The target is the tRNA threonylcarbamoyladenosine biosynthesis protein TsaE, from Bacteria candidate phyla.

Target sequence: MKIENPEQMHEYGKALAQHHSILLLEGELGAGKTTLIKGFAEGLGIDPNLVQSPTYAYLNTYADKLLHIDMYRLKSFEELIEKGILNQISEFETIVIEWPKWIDQLDLDTYLHIKIHKLSAELREIELLN

Starting minibinder, 87 residues: SEPSPEEILRRMDEGIDRFIRQMEEQFGGTPAFERFRAKVREDQAAYRAAAEALAARGLRSEVKFVKRRLMVAALIHGYDLKQEAAQ

Here is the predicted structure of the unmutated complex.
């Protein structure tokens, strides 16, 4: 599926919130992951301006409704437990994970796994990996 | 493509059984493993009762959430077992 501009990426994310509670996202820097997540948050009734990528804490929470995790810098499954991330996963119904790792060990029941391809300055392509 | 509440419950029990077997292969025959298994089975019984009530009401999303909470609790018990065994 092609996404032609950031507004369409936002609306795509917003629509996903109607049918999905767990999103797994991959895509290079600037591919539109944060834009999609802002849309998803809006679809859950959360102010999209609260959304920002976790930079130093590995996770953010918004309005006690959405858990936003970035696994890029995590080095082991054990870090999920040691840093309290796994406990947070058990407390939030809606979750977005950037750069997912060790998903098979988490035994998540259902999720939507998305890879965002940057094709040009504004053009993106959505690939569903499950 | 979406599993029924009853299928989610079955997957919950199967996932717990599989995890216990995996830990038994590494740590079976030890008091630490027996304590781990007892804790996981206790959690499983409590969460199953809650999940069955939700499933009877057709609350698929809530059943999924209960299943996830149980698996997370089991994983934490498994981590504790591994830490104890490494001492």
């Amino acid at each position: 599926m092609k996404i032609e501009n950031p507004e369409q990426m936002h609306e795509y994310g917003k629509a996903l919130a109607q049918h999905h509670s767990i999103l797994l996202l991959e895509g290079e820097l600037g591919a539109g992951k944060t834009t999609l997540i802002k849309g998803f948050a809006e679809g859950l009734g959360i102010d999209p301006n609260l959304v920002q990528s976790p930079t130093y804490a590995y996770l953010n929470t918004y309005a006690d409704k959405l858990l936003h995790i970035d696994m890029y810098r995590l080095k082991s499954f054990e870090e999920l437990i040691e840093k309290g991330i796994l406990n947070q996963i058990s407390e939030f119904e809606t979750i977005v994970i950037e750069w997912p790792k060790w998903i098979d060990q988490l035994d998540l029941d259902t999720y939507l796994h998305i890879k965002i391809h940057k094709l040009s300055a504004e053009l993106r392509e959505i690939e569903l990996l499950n | 493509s979406e599993p029924s509440p009853e299928e989610i419950l079955r997957r919950m029990d199967e996932g717990i059984d599989r995890f216990i077997r995996q830990m038994e292969e590494q740590f079976g025959g030890t008091p630490a493993f027996e304590r781990f298994r007892a804790k996981v089975r206790e959690d499983q019984a409590a969460y199953r009762a809650a999940a069955e009530a939700l499933a009877a009401r057709g609350l698929r999303s809530e059943v999924k959430f209960v299943k996830r909470r149980l698996m997370v609790a089991a994983l934490i018990h498994g981590y504790d077992l591994k830490q104890e065994a490494a001492q």

All structures and binding changes described here are computed predictions, not laboratory measurements.

## Variant 1: position 3

The first mutation is P to V at position 3 of the binder, and predicted binding is essentially unchanged. This residue sits in a loop near the N terminus, where neither proline nor valine keeps a consistent contact with the target. The starting design remains the baseline, the best design so far and the one on which the next variant is built.

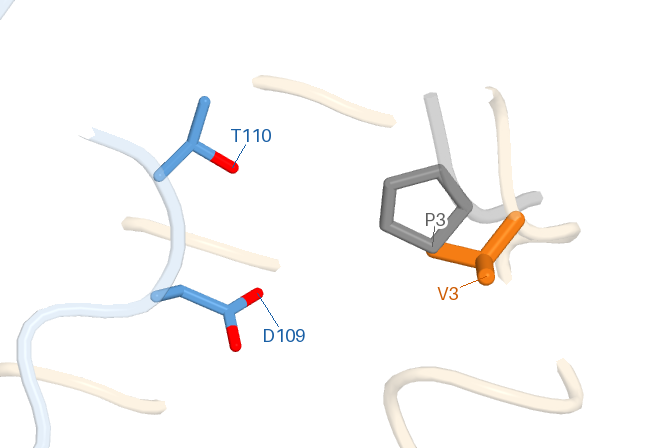
P to V at position 3, with the old side chain in gray, the new one in orange and target residues D109 and T110 in blue. These views use one predicted model apiece and draw its polar contacts as dashes; only those that persist from model to model count as bonds in the text.

## Variant 2: positions 2, 65 and 79

This variant combines E to N at position 2, F to R at position 65 and Y to W at position 79. The modelled interaction gets much weaker.

In the baseline, F65 on binder helix 3 lies against target S90, E91, F92 and E93. Arginine trades that broad packing for a salt bridge to E93. Further along the helix, binder Y79 packs against target E78, I81 and E82 and hydrogen bonds to E82. Tryptophan, which has no hydroxyl, keeps E78 and I81 but loses E82. Loop position 2 gives up only a glancing contact with target T110, so the helix mutations are the likelier causes, though their effects cannot be separated.

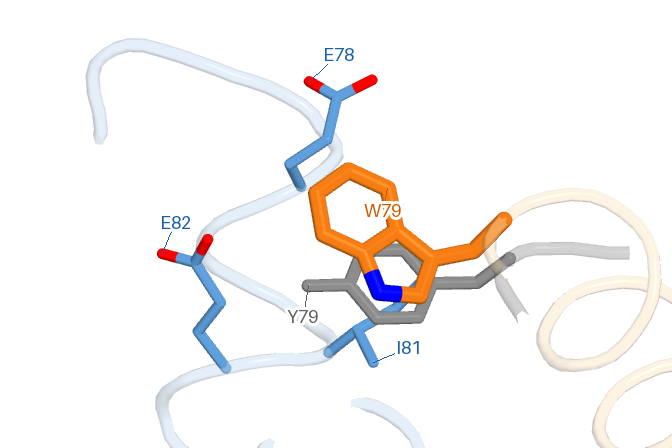
Y to W at position 79, with target E78, I81 and E82.

## Variant 3: position 82

Mutating K to Y at position 82 is predicted to weaken binding. Binder K82, on helix 3, only grazes target E78, and tyrosine makes no lasting contact. Losing a positive charge near an acidic residue may matter, but the contacts alone do not explain the result.

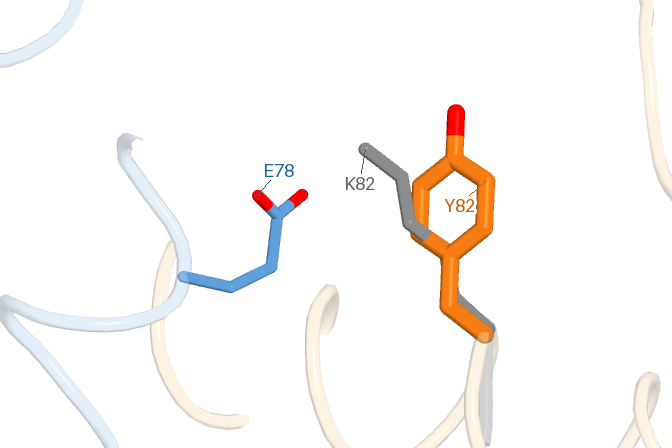
K to Y at binder position 82, with target E78.

## Variant 4: positions 15, 68 and 75

With G to Q at position 15, R to M at position 68 and L to E at position 75, predicted binding is far weaker. The variant cannot be placed reliably on the target, so we can reason only from the old contacts.

Binder R68 rests against target I89 and L108 and hydrogen bonds to the backbone of F92, a bond that a methionine side chain cannot donate. Binder L75 covers target F77 and L86, a hydrophobic surface likely to disfavor glutamate. G15, on binder helix 1, just brushes target D107. Any of these mutations could contribute.

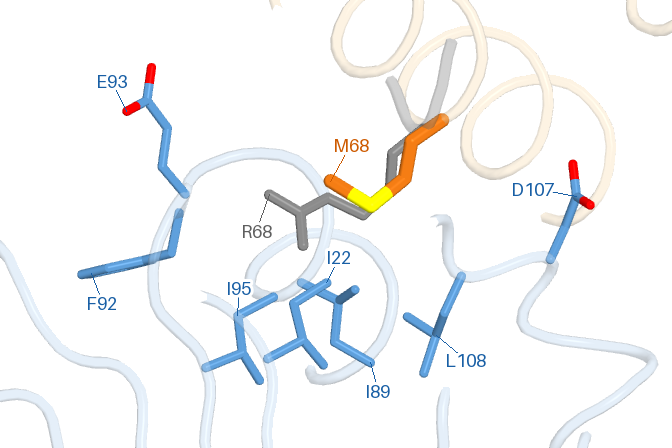
R to M at position 68, with target residues including I89, F92, E93 and L108.

## Variant 5: positions 67, 71 and 76

Next come K to R at position 67, M to Y at position 71 and I to V at position 76, all on helix 3. The modelled interaction stays about as strong, and none is carried forward.

Arginine preserves the lysine's salt bridges to target D107 and D109, though not its hydrogen bond to the D107 backbone. Tyrosine keeps the methionine's packing against D107 and also reaches target L106, while valine drops faint contacts with target L86 and N87. These changes may each be minor, or they may cancel.

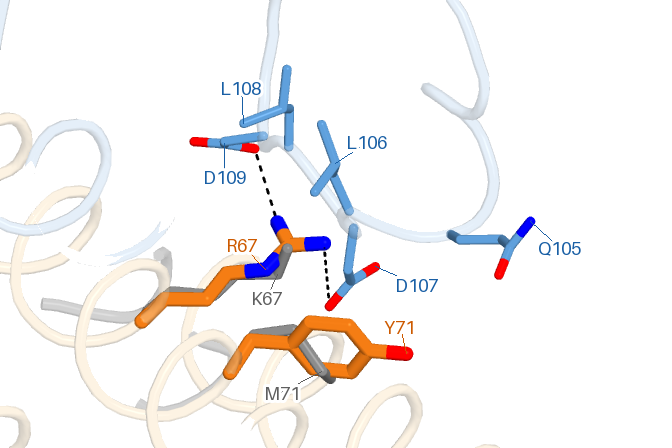
K to R at position 67 and M to Y at position 71, with target residues Q105 through D109.

## Variant 6: position 76

On its own, I to K at position 76 makes no appreciable difference to predicted binding. The isoleucine's light touch on target L86 and N87 gives way to a hydrogen bond with N87. A new hydrogen bond need not be a net gain, since polar groups must give up bonds to water to form it. The baseline keeps isoleucine.

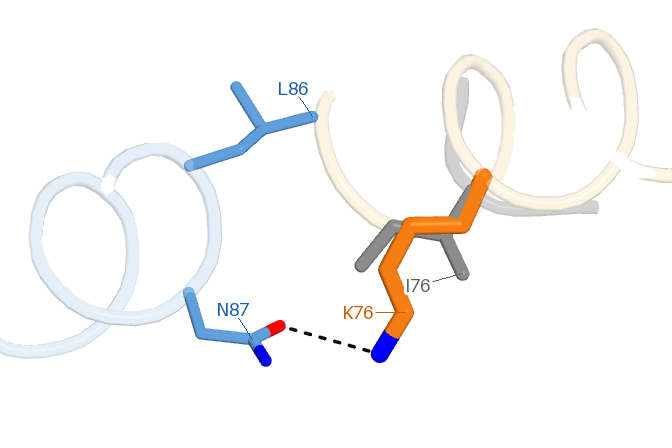
I to K at position 76, with target L86 and N87.

## Variant 7: positions 67 and 69

Pairing K to Q at position 67 with R to Y at position 69 is predicted to weaken binding greatly. Binder K67 forms salt bridges with target D107 and D109 and a hydrogen bond to the D107 backbone, whereas neutral glutamine scarcely reaches D109. At position 69, tyrosine lies against target S90 as arginine does.

The lost salt bridges are the most visible explanation, consistent with arginine being tolerated at position 67 in variant 5. However, position 69 also loses a positive charge and may share the responsibility.

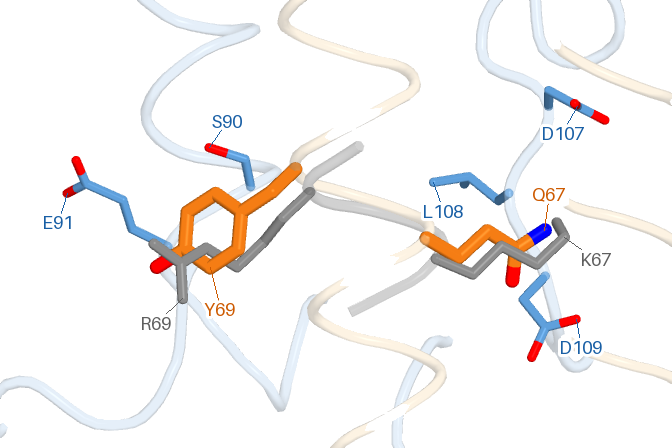
K to Q at position 67 and R to Y at position 69, with target S90, E91, D107, L108 and D109.

## Variant 8: positions 3, 68 and 69

Here the mutations are P to K at position 3, R to V at position 68 and R to L at position 69. The modelled interaction weakens sharply, and no dependable binding arrangement emerges.

Position 3 has no stable target contact in the baseline, which points toward the arginines. Valine and leucine are shorter and uncharged, and valine cannot reproduce the side-chain hydrogen bonding of binder R68. As in variant 4, that position is implicated but not isolated.

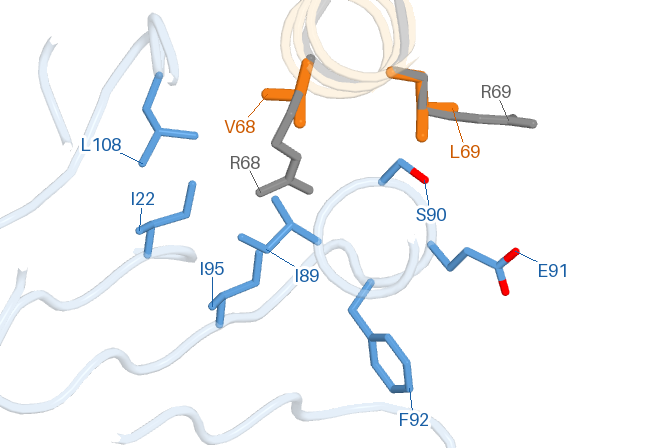
R to V at position 68 and R to L at position 69, overlaid on the baseline pose, with target residues including I89, S90, F92 and L108.

## Variant 9: positions 72 and 79

This variant carries V to F at position 72 and Y to F at position 79, and its predicted binding is much weaker. Binder V72 sits against target L86 and S90. Phenylalanine additionally reaches I89 and L106, but contacts disappear elsewhere: binder L75 leaves target F77, and binder K67 loses its packing against target D109 and its bond to the D107 backbone.

The larger ring may be wedging the helix out of position, which shows why a local gain must be weighed against the whole interface. Meanwhile, binder F79 retains the tyrosine's packing but cannot hydrogen bond to target E82, another plausible cost.

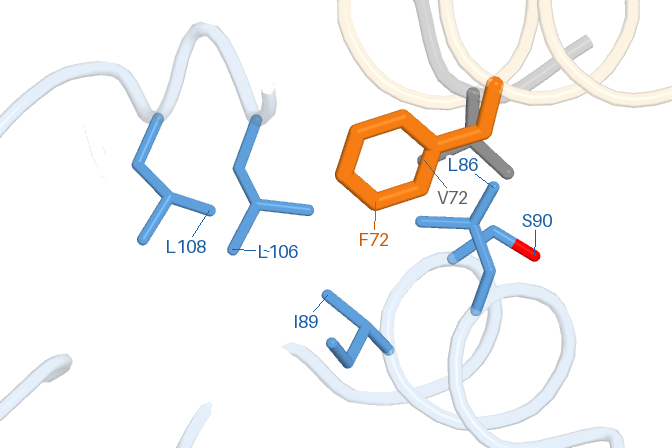
V to F at position 72, with target L86, I89, S90, L106 and L108.

## Variant 10: position 8

Changing I to Y at position 8 leaves the modelled interaction about level. On helix 1, tyrosine turns a marginal contact with target D109 into real packing, while binder K67 loses its hydrogen bond to the backbone of target D107. The gain and loss may offset each other, and the mutation is not kept.

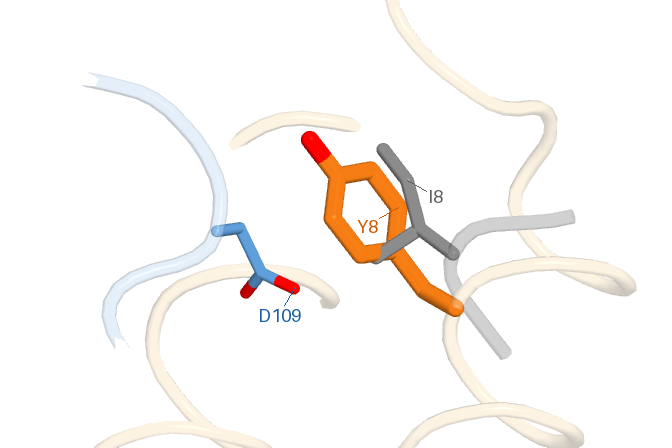
I to Y at position 8, with target D109.

## Variant 11: position 2

The mutation E to D at position 2 is predicted neither to strengthen nor to weaken binding noticeably. Aspartate keeps the charge on a shorter side chain and loses a slight contact with target T110. As in variant 1, the N-terminal loop appears to contribute little, and the baseline stands.

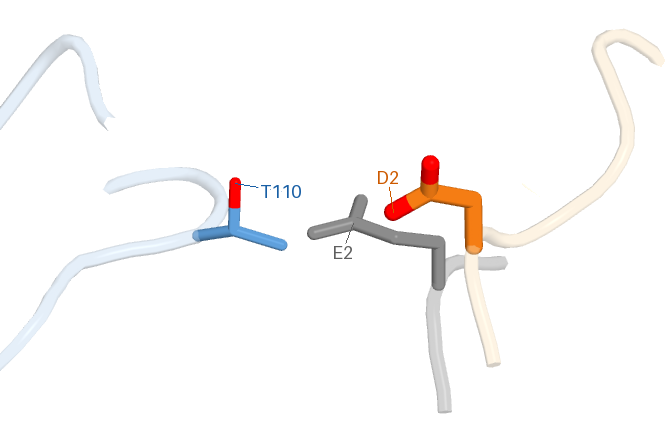
E to D at position 2, with target T110.

## Variant 12: positions 62 and 69

Together, E to K at position 62 and R to K at position 69 are predicted to strengthen binding. Binder E62 has no consistent partner, but reversing its charge creates a salt bridge with target E93. Lysine at position 69 keeps the packing against target S90 and adds a hydrogen bond to its backbone and a salt bridge to E91.

Both helix 3 positions now pair a positive charge with an acidic target loop. This plausibly outweighs the loss of the bond from binder K67 to the target D107 backbone, although neither mutation can be credited alone. The variant becomes the baseline.

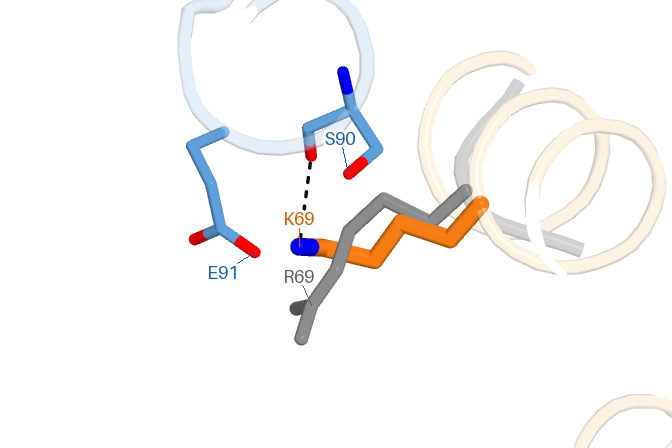
R to K at position 69, with target S90 and E91.

## Variant 13: positions 15, 64 and 75

The new baseline receives G to S at position 15, K to R at position 64 and L to I at position 75. The modelled interaction gets stronger.

Serine gives helix 1 a hydrogen bond to target D107, where glycine in this baseline has no persistent contact. Arginine at position 64 stays against target D109 and replaces the lysine's hydrogen bond to T110 with packing. Isoleucine covers target F77 and L86, as leucine does. The serine's bond is an attractive explanation, but it is not tested separately. All three mutations are carried forward.

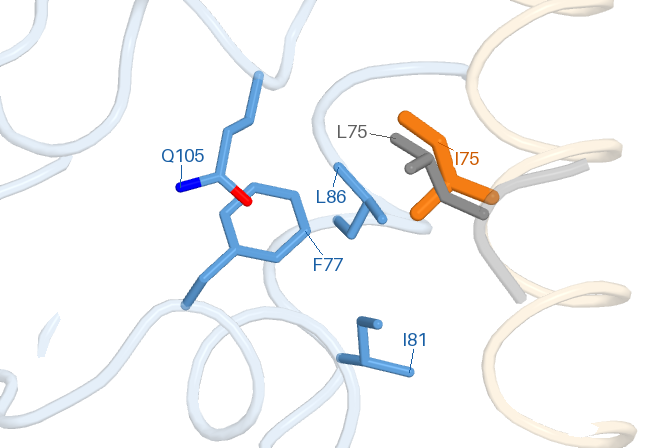
L to I at position 75, with target F77, I81, L86 and Q105.

## Variant 14: positions 64, 68 and 75

Combining R to T at position 64, R to W at position 68 and I to F at position 75 makes the modelled interaction far weaker.

In the current baseline, binder R68 hydrogen bonds to the backbone of target I89, F92 and E93. Tryptophan keeps the packing against I89 and L108 but loses all those bonds, suggesting that bulk cannot replace arginine's guanidinium group. The other mutations may also matter: threonine retains only a faint contact with target T110, and phenylalanine adds target L106 to its contacts with F77 and L86. None is kept.

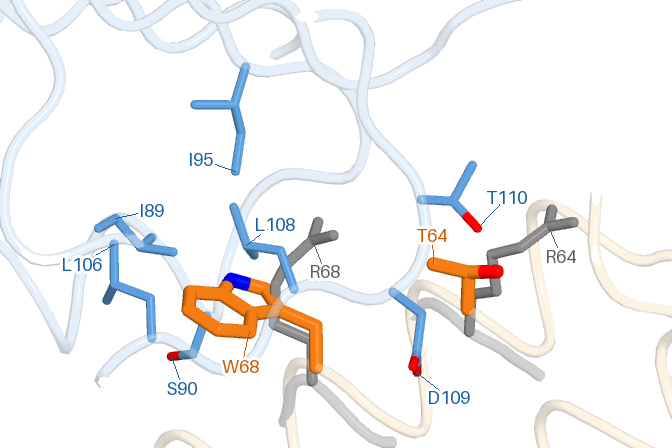
R to W at position 68 and R to T at position 64, with target residues including I89, L108, D109 and T110.

## Variant 15: positions 62 and 68

With K to Y at position 62 and R to Y at position 68, predicted binding weakens drastically. The binder's placement is too uncertain to read new contacts. Neutral tyrosine cannot replace the salt bridge from binder K62 to target E93, and its hydroxyl is unlikely to rebuild the bonds from binder R68 to the target backbone. Either loss could matter, and the baseline is unchanged.

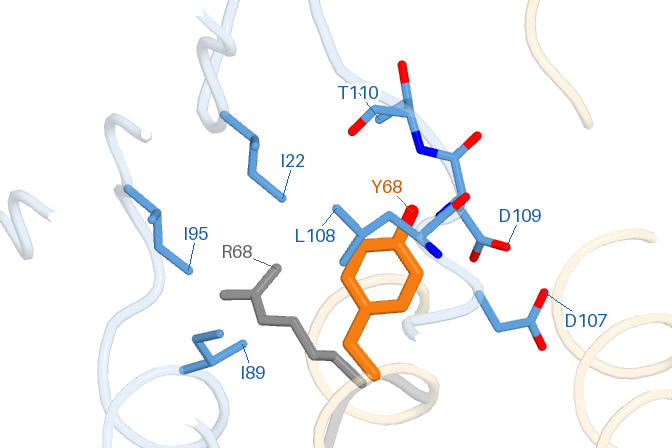
R to Y at position 68, overlaid on the baseline pose, with target residues including I22, I89, I95 and L108.

## Variant 16: position 64

The single mutation R to A at position 64 is predicted to strengthen binding. Alanine gives up the arginine's packing against target D109 and T110 and merely skims T110, but other binder residues gain contacts. On helix 1, I8 now packs against target D109 and R11 forms a salt bridge with it. On helix 3, K67 recovers its hydrogen bond to the target D107 backbone.

Removing a long, charged side chain may give these neighbors better access. Threonine is also small, so any similar benefit in variant 14 is presumably masked by the accompanying mutations. Alanine is kept.

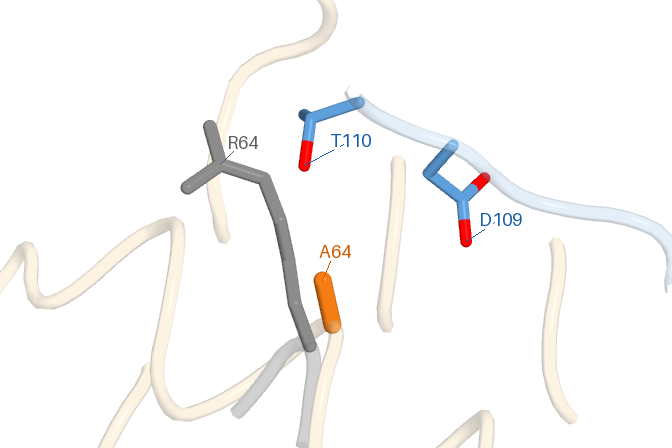
R to A at position 64, with target D109 and T110.

## The final design

Variant 16 is the best overall, with predicted binding far stronger than that of the starting design. Relative to the start, it carries G to S at position 15, E to K at position 62, K to A at position 64, R to K at position 69 and L to I at position 75.

Final sequence: SEPSPEEILRRMDESIDRFIRQMEEQFGGTPAFERFRAKVREDQAAYRAAAEALAARGLRSKVAFVKRKLMVAAIIHGYDLKQEAAQ

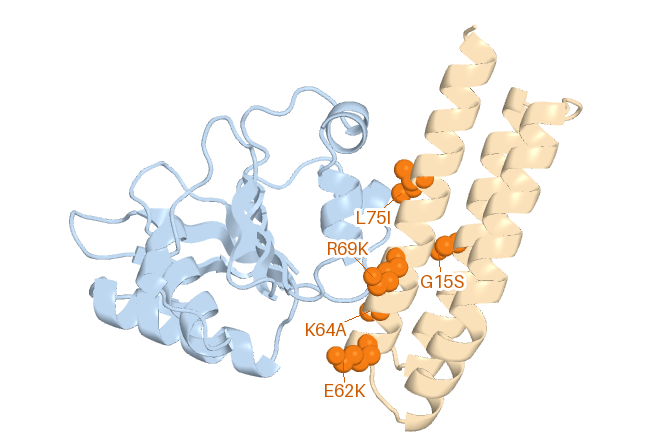
The final complex, with the target in pale blue, the binder in pale orange and side chains that differ from the start as orange spheres.

## What this target wants from a binder

The predictions favor a helix that presents positive charges to the target's acidic loops: binder K62 to E93, K69 to E91, and K67 (or perhaps arginine) to D107 and D109. They also favor binder R68, which hydrogen bonds to the target backbone. Every variant replacing it has much weaker predicted binding, although each carries other mutations too.

For packing, the predictions favor an aromatic binder F65 against target E91 through E93, a compact V72 against target L86 and S90, and isoleucine or leucine at position 75 against target F77 and L86. Binder Y79 supplies both a ring for target E78 and I81 and a hydroxyl for E82. Alanine at position 64 appears to leave room for binder I8 and R11 to reach target D109, while binder S15 bonds to D107.

The changes to avoid, judging mostly from combined mutations, are replacing R68, removing positive charge at positions 62, 67, 69 or 82, enlarging V72, putting a charge at positions 65 or 75, and losing the Y79 hydroxyl. The substitutions tried at binder positions 2, 3 and 76 offer no predicted gain.